The target was an L,D-TPase catalytic domain-containing protein from Alphaproteobacteria.

Target sequence: MLLTKLYVTRLPGGLPHEGRLIAGHAIFPCALGRSGVTHDKREGDGATPAGRFRLLYFYLRRACLLNTPWRLTRPQDAWCDDQHSFLYNHALKLPTRLNHEEMWRVDNLYDVVGVMDYNIRPVTRSRGSAIFFHLATSNLDPTAGCVALRHEDMRKLLPRLSHQVCVYVT

Starting minibinder sequence: MLTLKERFKKMLKNLQKVVENNFEDESDPIFIKAKKILKEDSDDFSPEEYKKTMKKILKLFNQSSPDYSEEDDDFYDWDIDNLD

Here is the predicted structure of the unmutated complex.
Amino acid sequence: MLLTKLYVTRLPGGLPHEGRLIAGHAIFPCALGRSGVTHDKREGDGATPAGRFRLLYFYLRRACLLNTPWRLTRPQDAWCDDQHSFLYNHALKLPTRLNHEEMWRVDNLYDVVGVMDYNIRPVTRSRGSAIFFHLATSNLDPTAGCVALRHEDMRKLLPRLSHQVCVYVT
Amino acid sequence: MLTLKERFKKMLKNLQKVVENNFEDESDPIFIKAKKILKEDSDDFSPEEYKKTMKKILKLFNQSSPDYSEEDDDFYDWDIDNLD
């Protein structure tokens, strides 16, 4: 049975970035933003936004079988975090003079990147950008606002996702 | 509840959507090769035949990667038979 809902909450009694992701009967530890969860996110605040977010598509370093939309990551792929640009919180191609994150990383953390639709339709300047669902370090180190799973847990989860899956952060 | 054949057929159809929706240029050699592989699709396929077709498409995508290596040919590393 394919999952349509994922629930993300802070771990009770844990540090602000320590969370759990509930996927049907499975529960996975996850990393959240260093500042925990917020209902009033701003660019650079280090917090994971609360709300309901559709997983729009995945960037994959290596192609694998998913029921969600996906594409291969290319070395020129980037994501705009330049608050002064009309491209704020949109995908873009390198080279660029705009502030951005590179989607082709030399570490493994962006081998899988799900695009959550936080602040995308419509985009509001200063409310935060690049809120992804991606891979965590083995220690579940804090993110800057993304939701991250360990590689082994992401491998178990990805094939179970429907194309309509939403992430509920509370 | 879906049978195993129905699940693999659905997964292949979803992969077809990925091919159609994620290549911006219909003249792209990878897009053309993927579409050719999918034209051989049939409702008469066994689960194993659907799996083989999916693996061909995934291998084609990975061969297009700038850091592709023949050691990466095992790019399908989870057990799709047990996705319940």

Every structure and every judgment of binding here came from computation, not from experiment.

## Step 1: S42T

The binder mutation S42T was predicted to be beneficial. Neither serine nor threonine at this loop position made a lasting contact with the target, so local contacts did not explain the gain. Elsewhere, binder N14 gained a hydrogen bond to the backbone of target L66, binder S64 gained one to target R74, and binder L15 lost touch with target L65. This variant became the parent sequence.

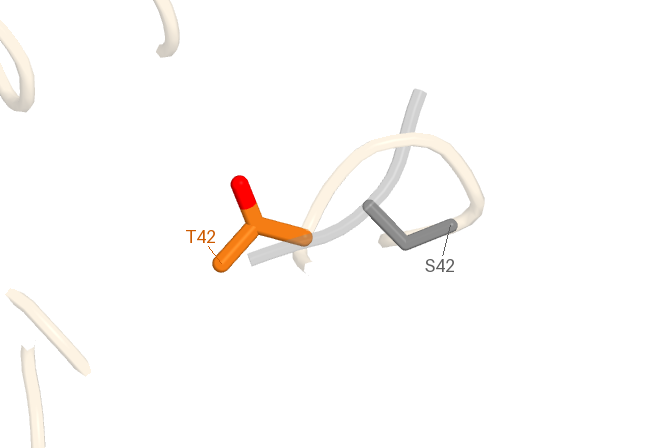
S42T, with no target residue near enough to draw; close-ups show old side chains in gray, new ones in orange and target residues in blue. Here and below, any dashes link polar atoms that lie close in one sampled model; some don't hold up in repeat predictions, and the text doesn't count them.

## Step 2: F61H and S65N

Together, F61H and S65N were computed to be strongly unfavorable, and the binder could not be placed reliably. Its F61, in helix 3, had rested against target A63, W70 and L72, while its loop residue S65 had hydrogen-bonded to target R62. Polar histidine may have suited that hydrophobic patch poorly, though the mutations were not separated.

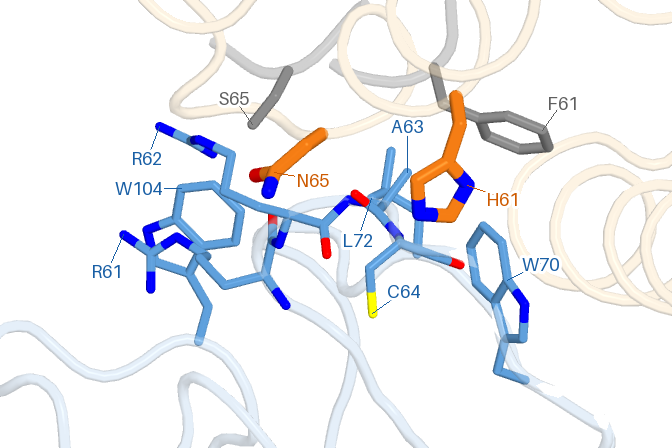
F61H and S65N, overlaid on the parent pose near target R62, A63, W70 and L72.

## Step 3: L58Y, N62K and S64N

With L58Y, N62K and S64N, all in helix 3, the modelled interface deteriorated sharply, leaving no trustworthy pose. Binder L58 had nestled against target A63, C64, L65 and W70. Binder N62 had touched target R62 and hydrogen-bonded to the A63 backbone, and binder S64 had bonded to target R74. Crowding by tyrosine, or repulsion between lysine and arginine, could have contributed.

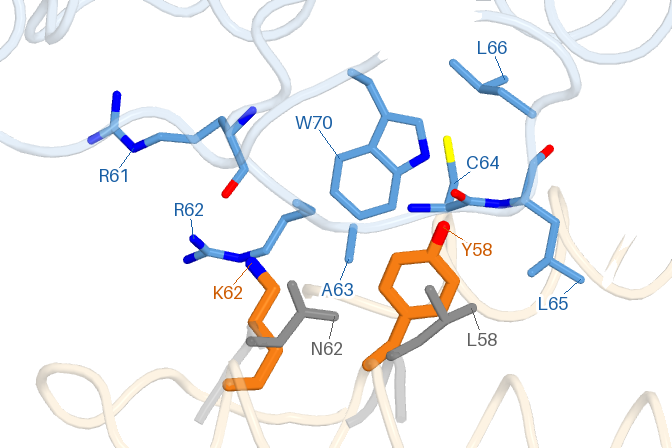
L58Y and N62K, overlaid on the parent pose beside target R62, A63, C64, L65 and W70.

## Step 4: N62D and F75D

The pair N62D and F75D was predicted to be highly damaging, and its docking was uncertain. Aspartate resembles asparagine in shape but lacks the amide hydrogens, so it may have been unable to keep binder N62's bond to the target A63 backbone. Binder F75, in a loop, had bonded to target R155 through its own backbone, leaving the effect of that swap unclear.

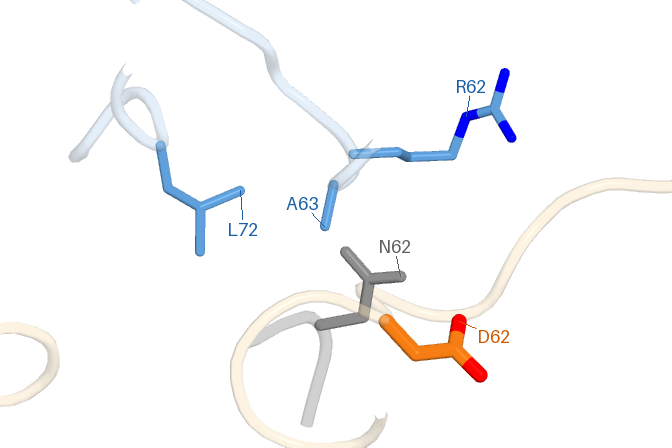
N62D beside target R62, A63 and L72.

## Step 5: V18Y and P66M

Combining V18Y and P66M was predicted to be severely deleterious, with no dependable binding arrangement. Binder V18, in helix 1, had lain against target W70, and the binder's loop residue P66 against target P75 and W104. Tyrosine added bulk and methionine removed proline's backbone constraint, either of which might have spoiled the fit.

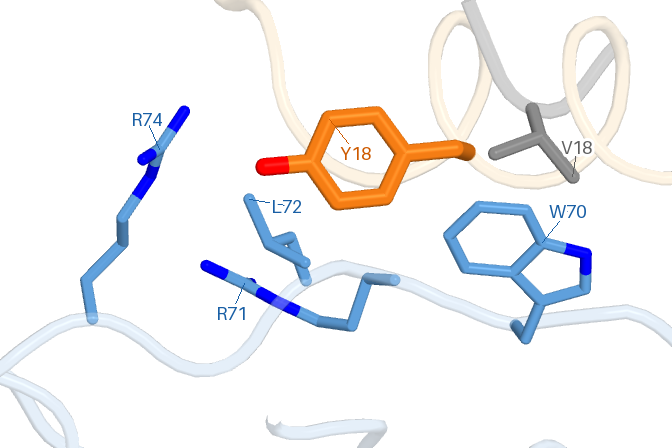
V18Y, overlaid on the parent pose near target W70, R71, L72 and R74.

## Step 6: E24I

On its own, E24I was computed to be very unfavorable, and the binder's position became uncertain. Binder E24, in a loop, had formed a salt bridge with target K93. Isoleucine cannot pair with a charge, which suggested that an acid here helped to hold the binder in place.

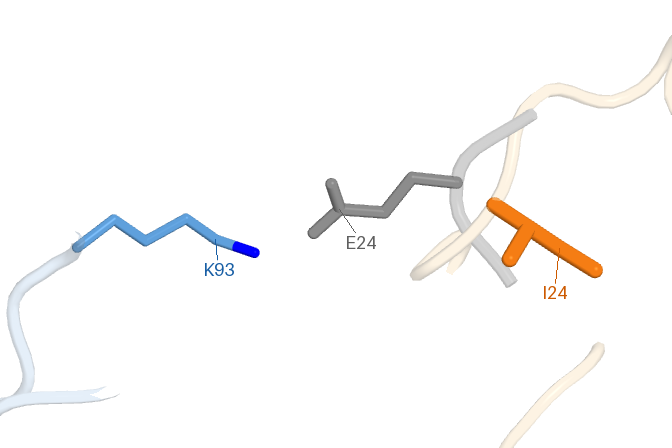
E24I, overlaid on the parent pose opposite target K93.

## Step 7: F61H and F75R

The modelled interface deteriorated greatly with F61H and F75R, and no credible complex emerged. Histidine again replaced the binder phenylalanine that had covered target A63, W70 and L72. Arginine brought positive charge to a position whose backbone had bonded to target R155, inviting repulsion. Two poor results cast suspicion on F61H without isolating it.

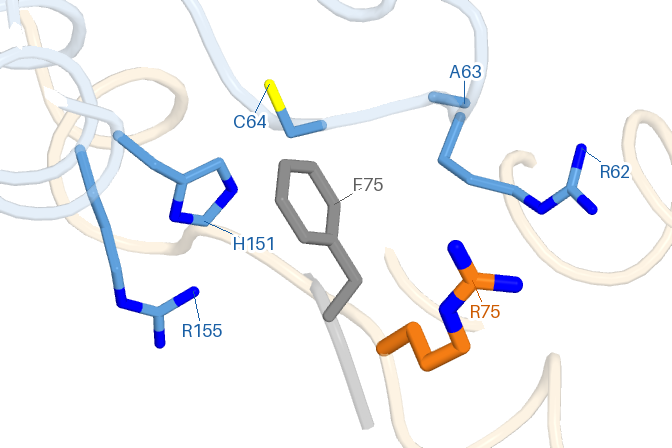
F75R, overlaid on the parent pose near target R62, C64, H151 and R155.

## Step 8: E24L, L58D and F75Y

E24L, L58D and F75Y were jointly predicted to be strongly deleterious, and the pose was unresolved. Leucine removed the binder acid that had paired with target K93, while aspartate put a charge where binder L58 had met target A63, C64, L65 and W70. Burying an unpaired charge is usually costly. These liabilities obscured any effect of tyrosine at binder position 75, near target R155.

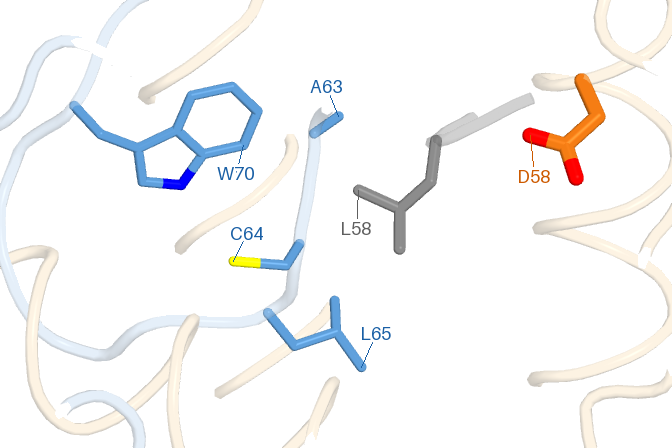
L58D, overlaid on the parent pose against target A63, C64, L65 and W70.

## Step 9: W78Y

W78Y was predicted to be neutral. In a binder loop, tryptophan had leaned on target C64, R155 and P159; tyrosine kept these contacts and also reached target L158. A smaller aromatic ring apparently served about as well, but the parent sequence retained W78.

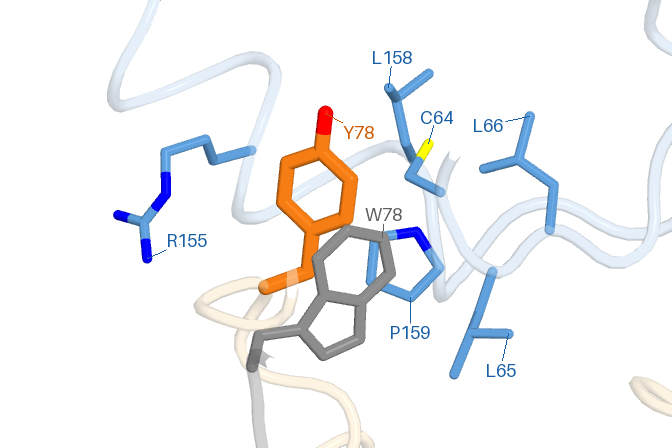
W78Y near target C64, R155, L158 and P159.

## Step 10: F61W and D67Q

Introducing F61W with D67Q was computed to be highly unfavorable, and the binder found no convincing placement. Its loop residue D67 had formed salt bridges with target R61 and R62, bonded to R62 through its backbone, and touched target W104. Glutamine lacked the charge for those bridges, and tryptophan may have been too large for binder F61's site by target A63, W70 and L72.

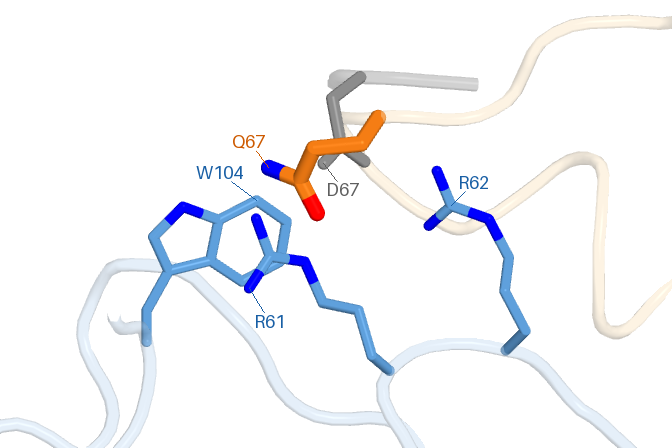
D67Q, overlaid on the parent pose beside target R61, R62 and W104.

## Step 11: V18A, S65N and W78Y

The combination of V18A, S65N and W78Y was predicted to be deleterious. Binder A18 still met target W70, but N65 bonded to the target R61 backbone instead of to R62, and Y78 only grazed target R155. Binder L58 lost target W70 and binder S64 lost target R74, although binder L15 regained target L65 and binder N14 switched its bond from target L66 to N67. Since W78Y alone had been tolerated, the other mutations or their combination probably caused the decline.

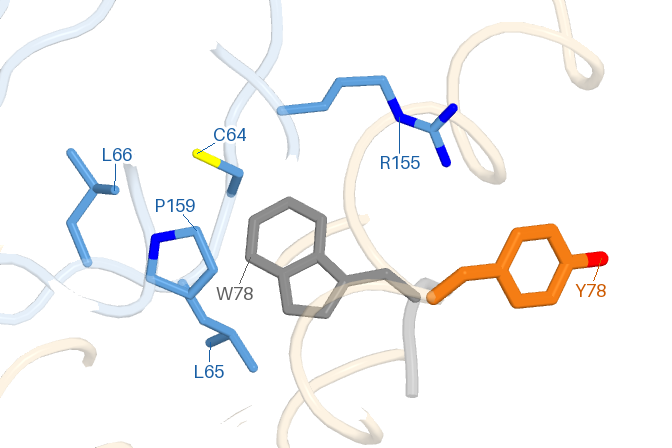
W78Y near target C64, L65, R155 and P159.

## Step 12: S64Y

S64Y alone was predicted to be severely damaging, leaving the binding mode undetermined. Binder S64, in helix 3, had hydrogen-bonded to target R74. Tyrosine also carries a hydroxyl, but at the end of a bulky ring, so it probably could not reproduce that short-range bond.

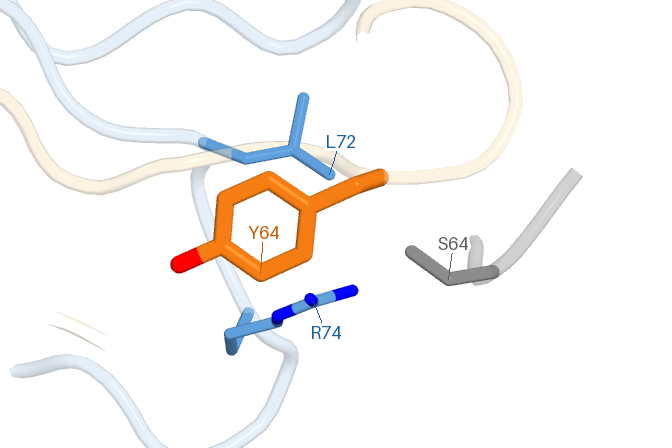
S64Y, overlaid on the parent pose beside target L72 and R74.

## Step 13: E24D, F61I and S64P

Under E24D, F61I and S64P, the modelled interface deteriorated substantially. Binder D24 did not hold target K93, P64 lost the bond to target R74, and I61 kept target A63 but not W70 or L72. Binder V18 and N22 gained target L72, and binder F75 gained target L158, while binder N14, N22 and L58 lost target L66, R71 and W70, respectively. Proline can distort a helix, which may have contributed to this rearrangement.

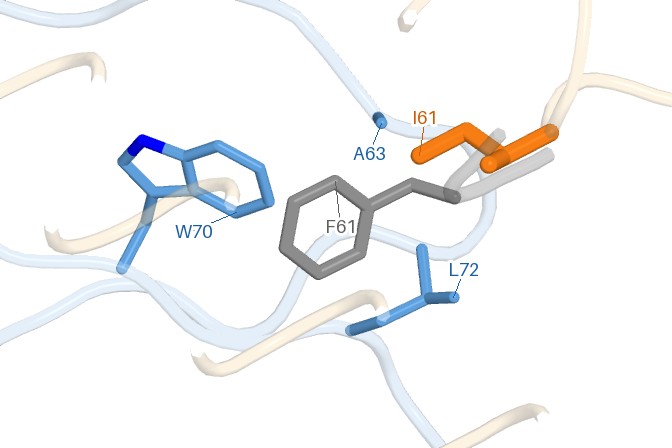
F61I near target A63, W70 and L72.

## Step 14: E24D and I30L

Pairing E24D with I30L was computed to be unfavorable. The shorter binder acid kept the salt bridge to target K93, and neither residue at binder position 30, in helix 2, had a persistent target contact. Binder F61 lost target L72 and binder S64 lost target R74, hinting at an indirect shift that could not be assigned to either mutation.

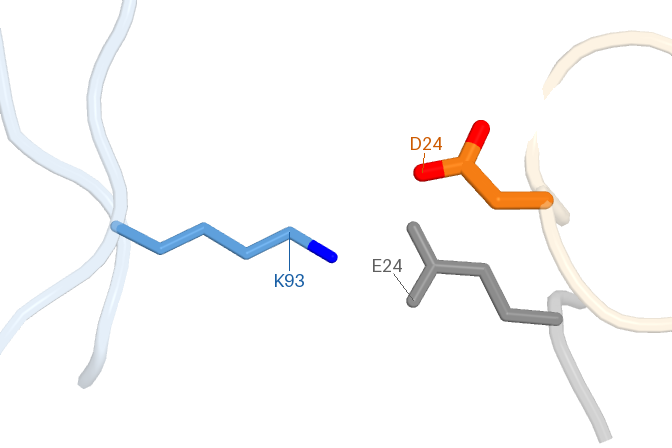
E24D opposite target K93.

## Step 15: E24D and Y76F

E24D with Y76F was predicted to be advantageous. Binder D24 again paired with target K93. In a binder loop, Y76 had touched target C64, whereas F76 reached both C64 and R155. Dropping the hydroxyl may have let the ring settle against the arginine's hydrocarbon stem, although Y76F was not tested alone. Both mutations joined S42T in the parent sequence.

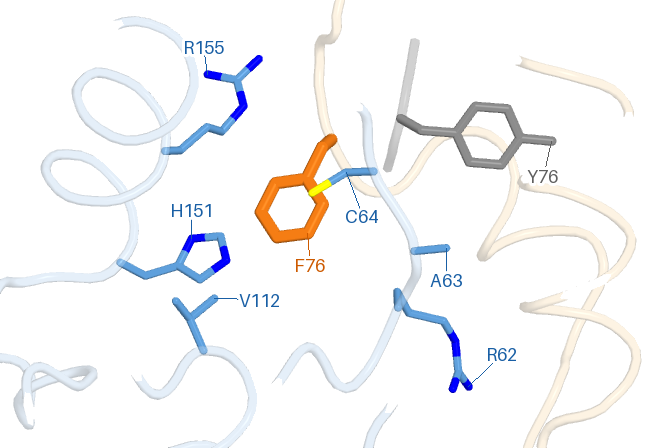
Y76F near target R62, C64, V112 and R155.

## Step 16: D67M

By itself, D67M was predicted to be strongly deleterious, and no reliable complex was obtained. Methionine might have replaced binder D67's contact with target W104, but not its salt bridges to target R61 and R62. In line with the earlier glutamine variant, this pointed to a need for negative charge.

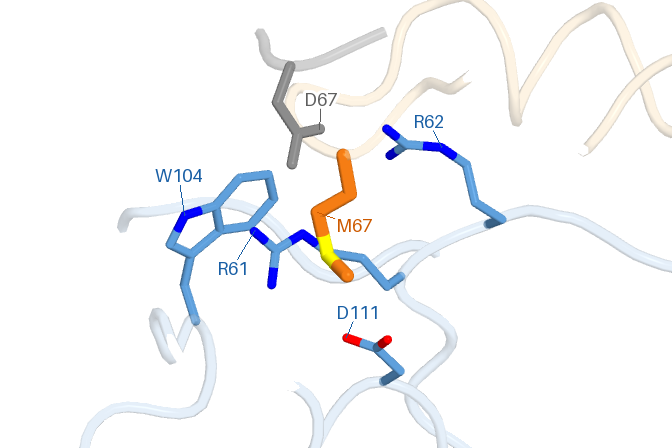
D67M, overlaid on the parent pose near target R61, R62, W104 and D111.

## Step 17: M11Q, F61L and W78F

With M11Q, F61L and W78F, the modelled interface improved. In helix 1, binder M11 had rested on target L65; glutamine instead hydrogen-bonded to target N67 and the L66 backbone. Binder L61 kept only target A63, giving up W70 and L72, and F78 kept target C64 but not P159. Binder L15 regained target L65, binder N22 gained target L72 and a backbone bond to R74, and binder N14 lost target L66, N67 and T68. The new polar contacts may have outweighed the smaller hydrophobic side chains, but no mutation could be credited individually. All three were kept.

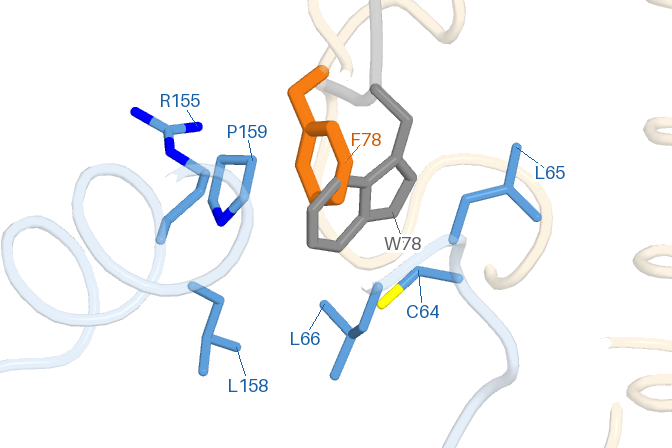
W78F near target C64, L65, R155 and P159.

## What the target wants

The best design came from step 17 and carried M11Q, E24D, S42T, F61L, Y76F and W78F. Its interface was modelled with confidence and predicted to be far better than the starting one.

Final sequence: MLTLKERFKKQLKNLQKVVENNFDDESDPIFIKAKKILKEDTDDFSPEEYKKTMKKILKLLNQSSPDYSEEDDDFFDFDIDNLD

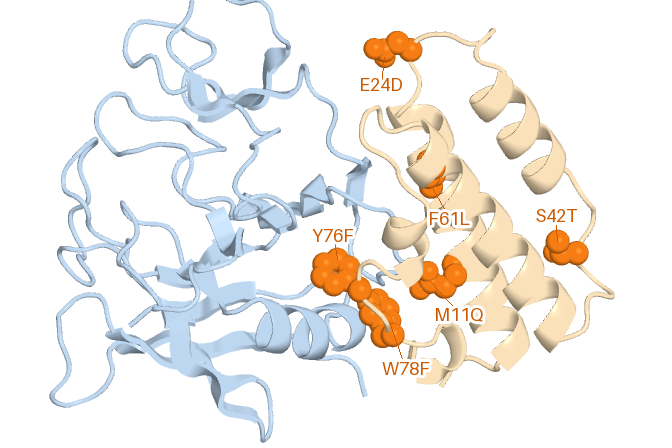
The whole final complex, with the target in pale blue, the binder in pale orange and side chains that differ from the start as orange spheres.

The predictions favored hydrophobic cover over target A63, C64 and L65, supplied by binder L15, M54, L58, L61, F76, F78, I80 and L83. Binder V18 covered target W70, and binder P66 lay against target P75 and W104. Binder position 61 accepted phenylalanine or leucine, and position 78 accepted tryptophan, tyrosine or phenylalanine.

They also favored acids facing the target's basic residues: binder D67 for R61 and R62, binder D72 for R62, and glutamate or aspartate at binder position 24 for K93. Polar side chains supplied hydrogen bonds, from binder Q11 to target L66 and N67, binder N62 to the target A63 backbone, and binder S64 to target R74.

The clearest changes to avoid, each predicted to be damaging alone, were hydrophobic replacements for the acids at binder positions 24 and 67 and a bulky ring at 64. Charge at 58, 62 or 75, tyrosine at 18 or 58, and histidine, tryptophan or isoleucine at 61 were also disfavored, though only in combination with other mutations.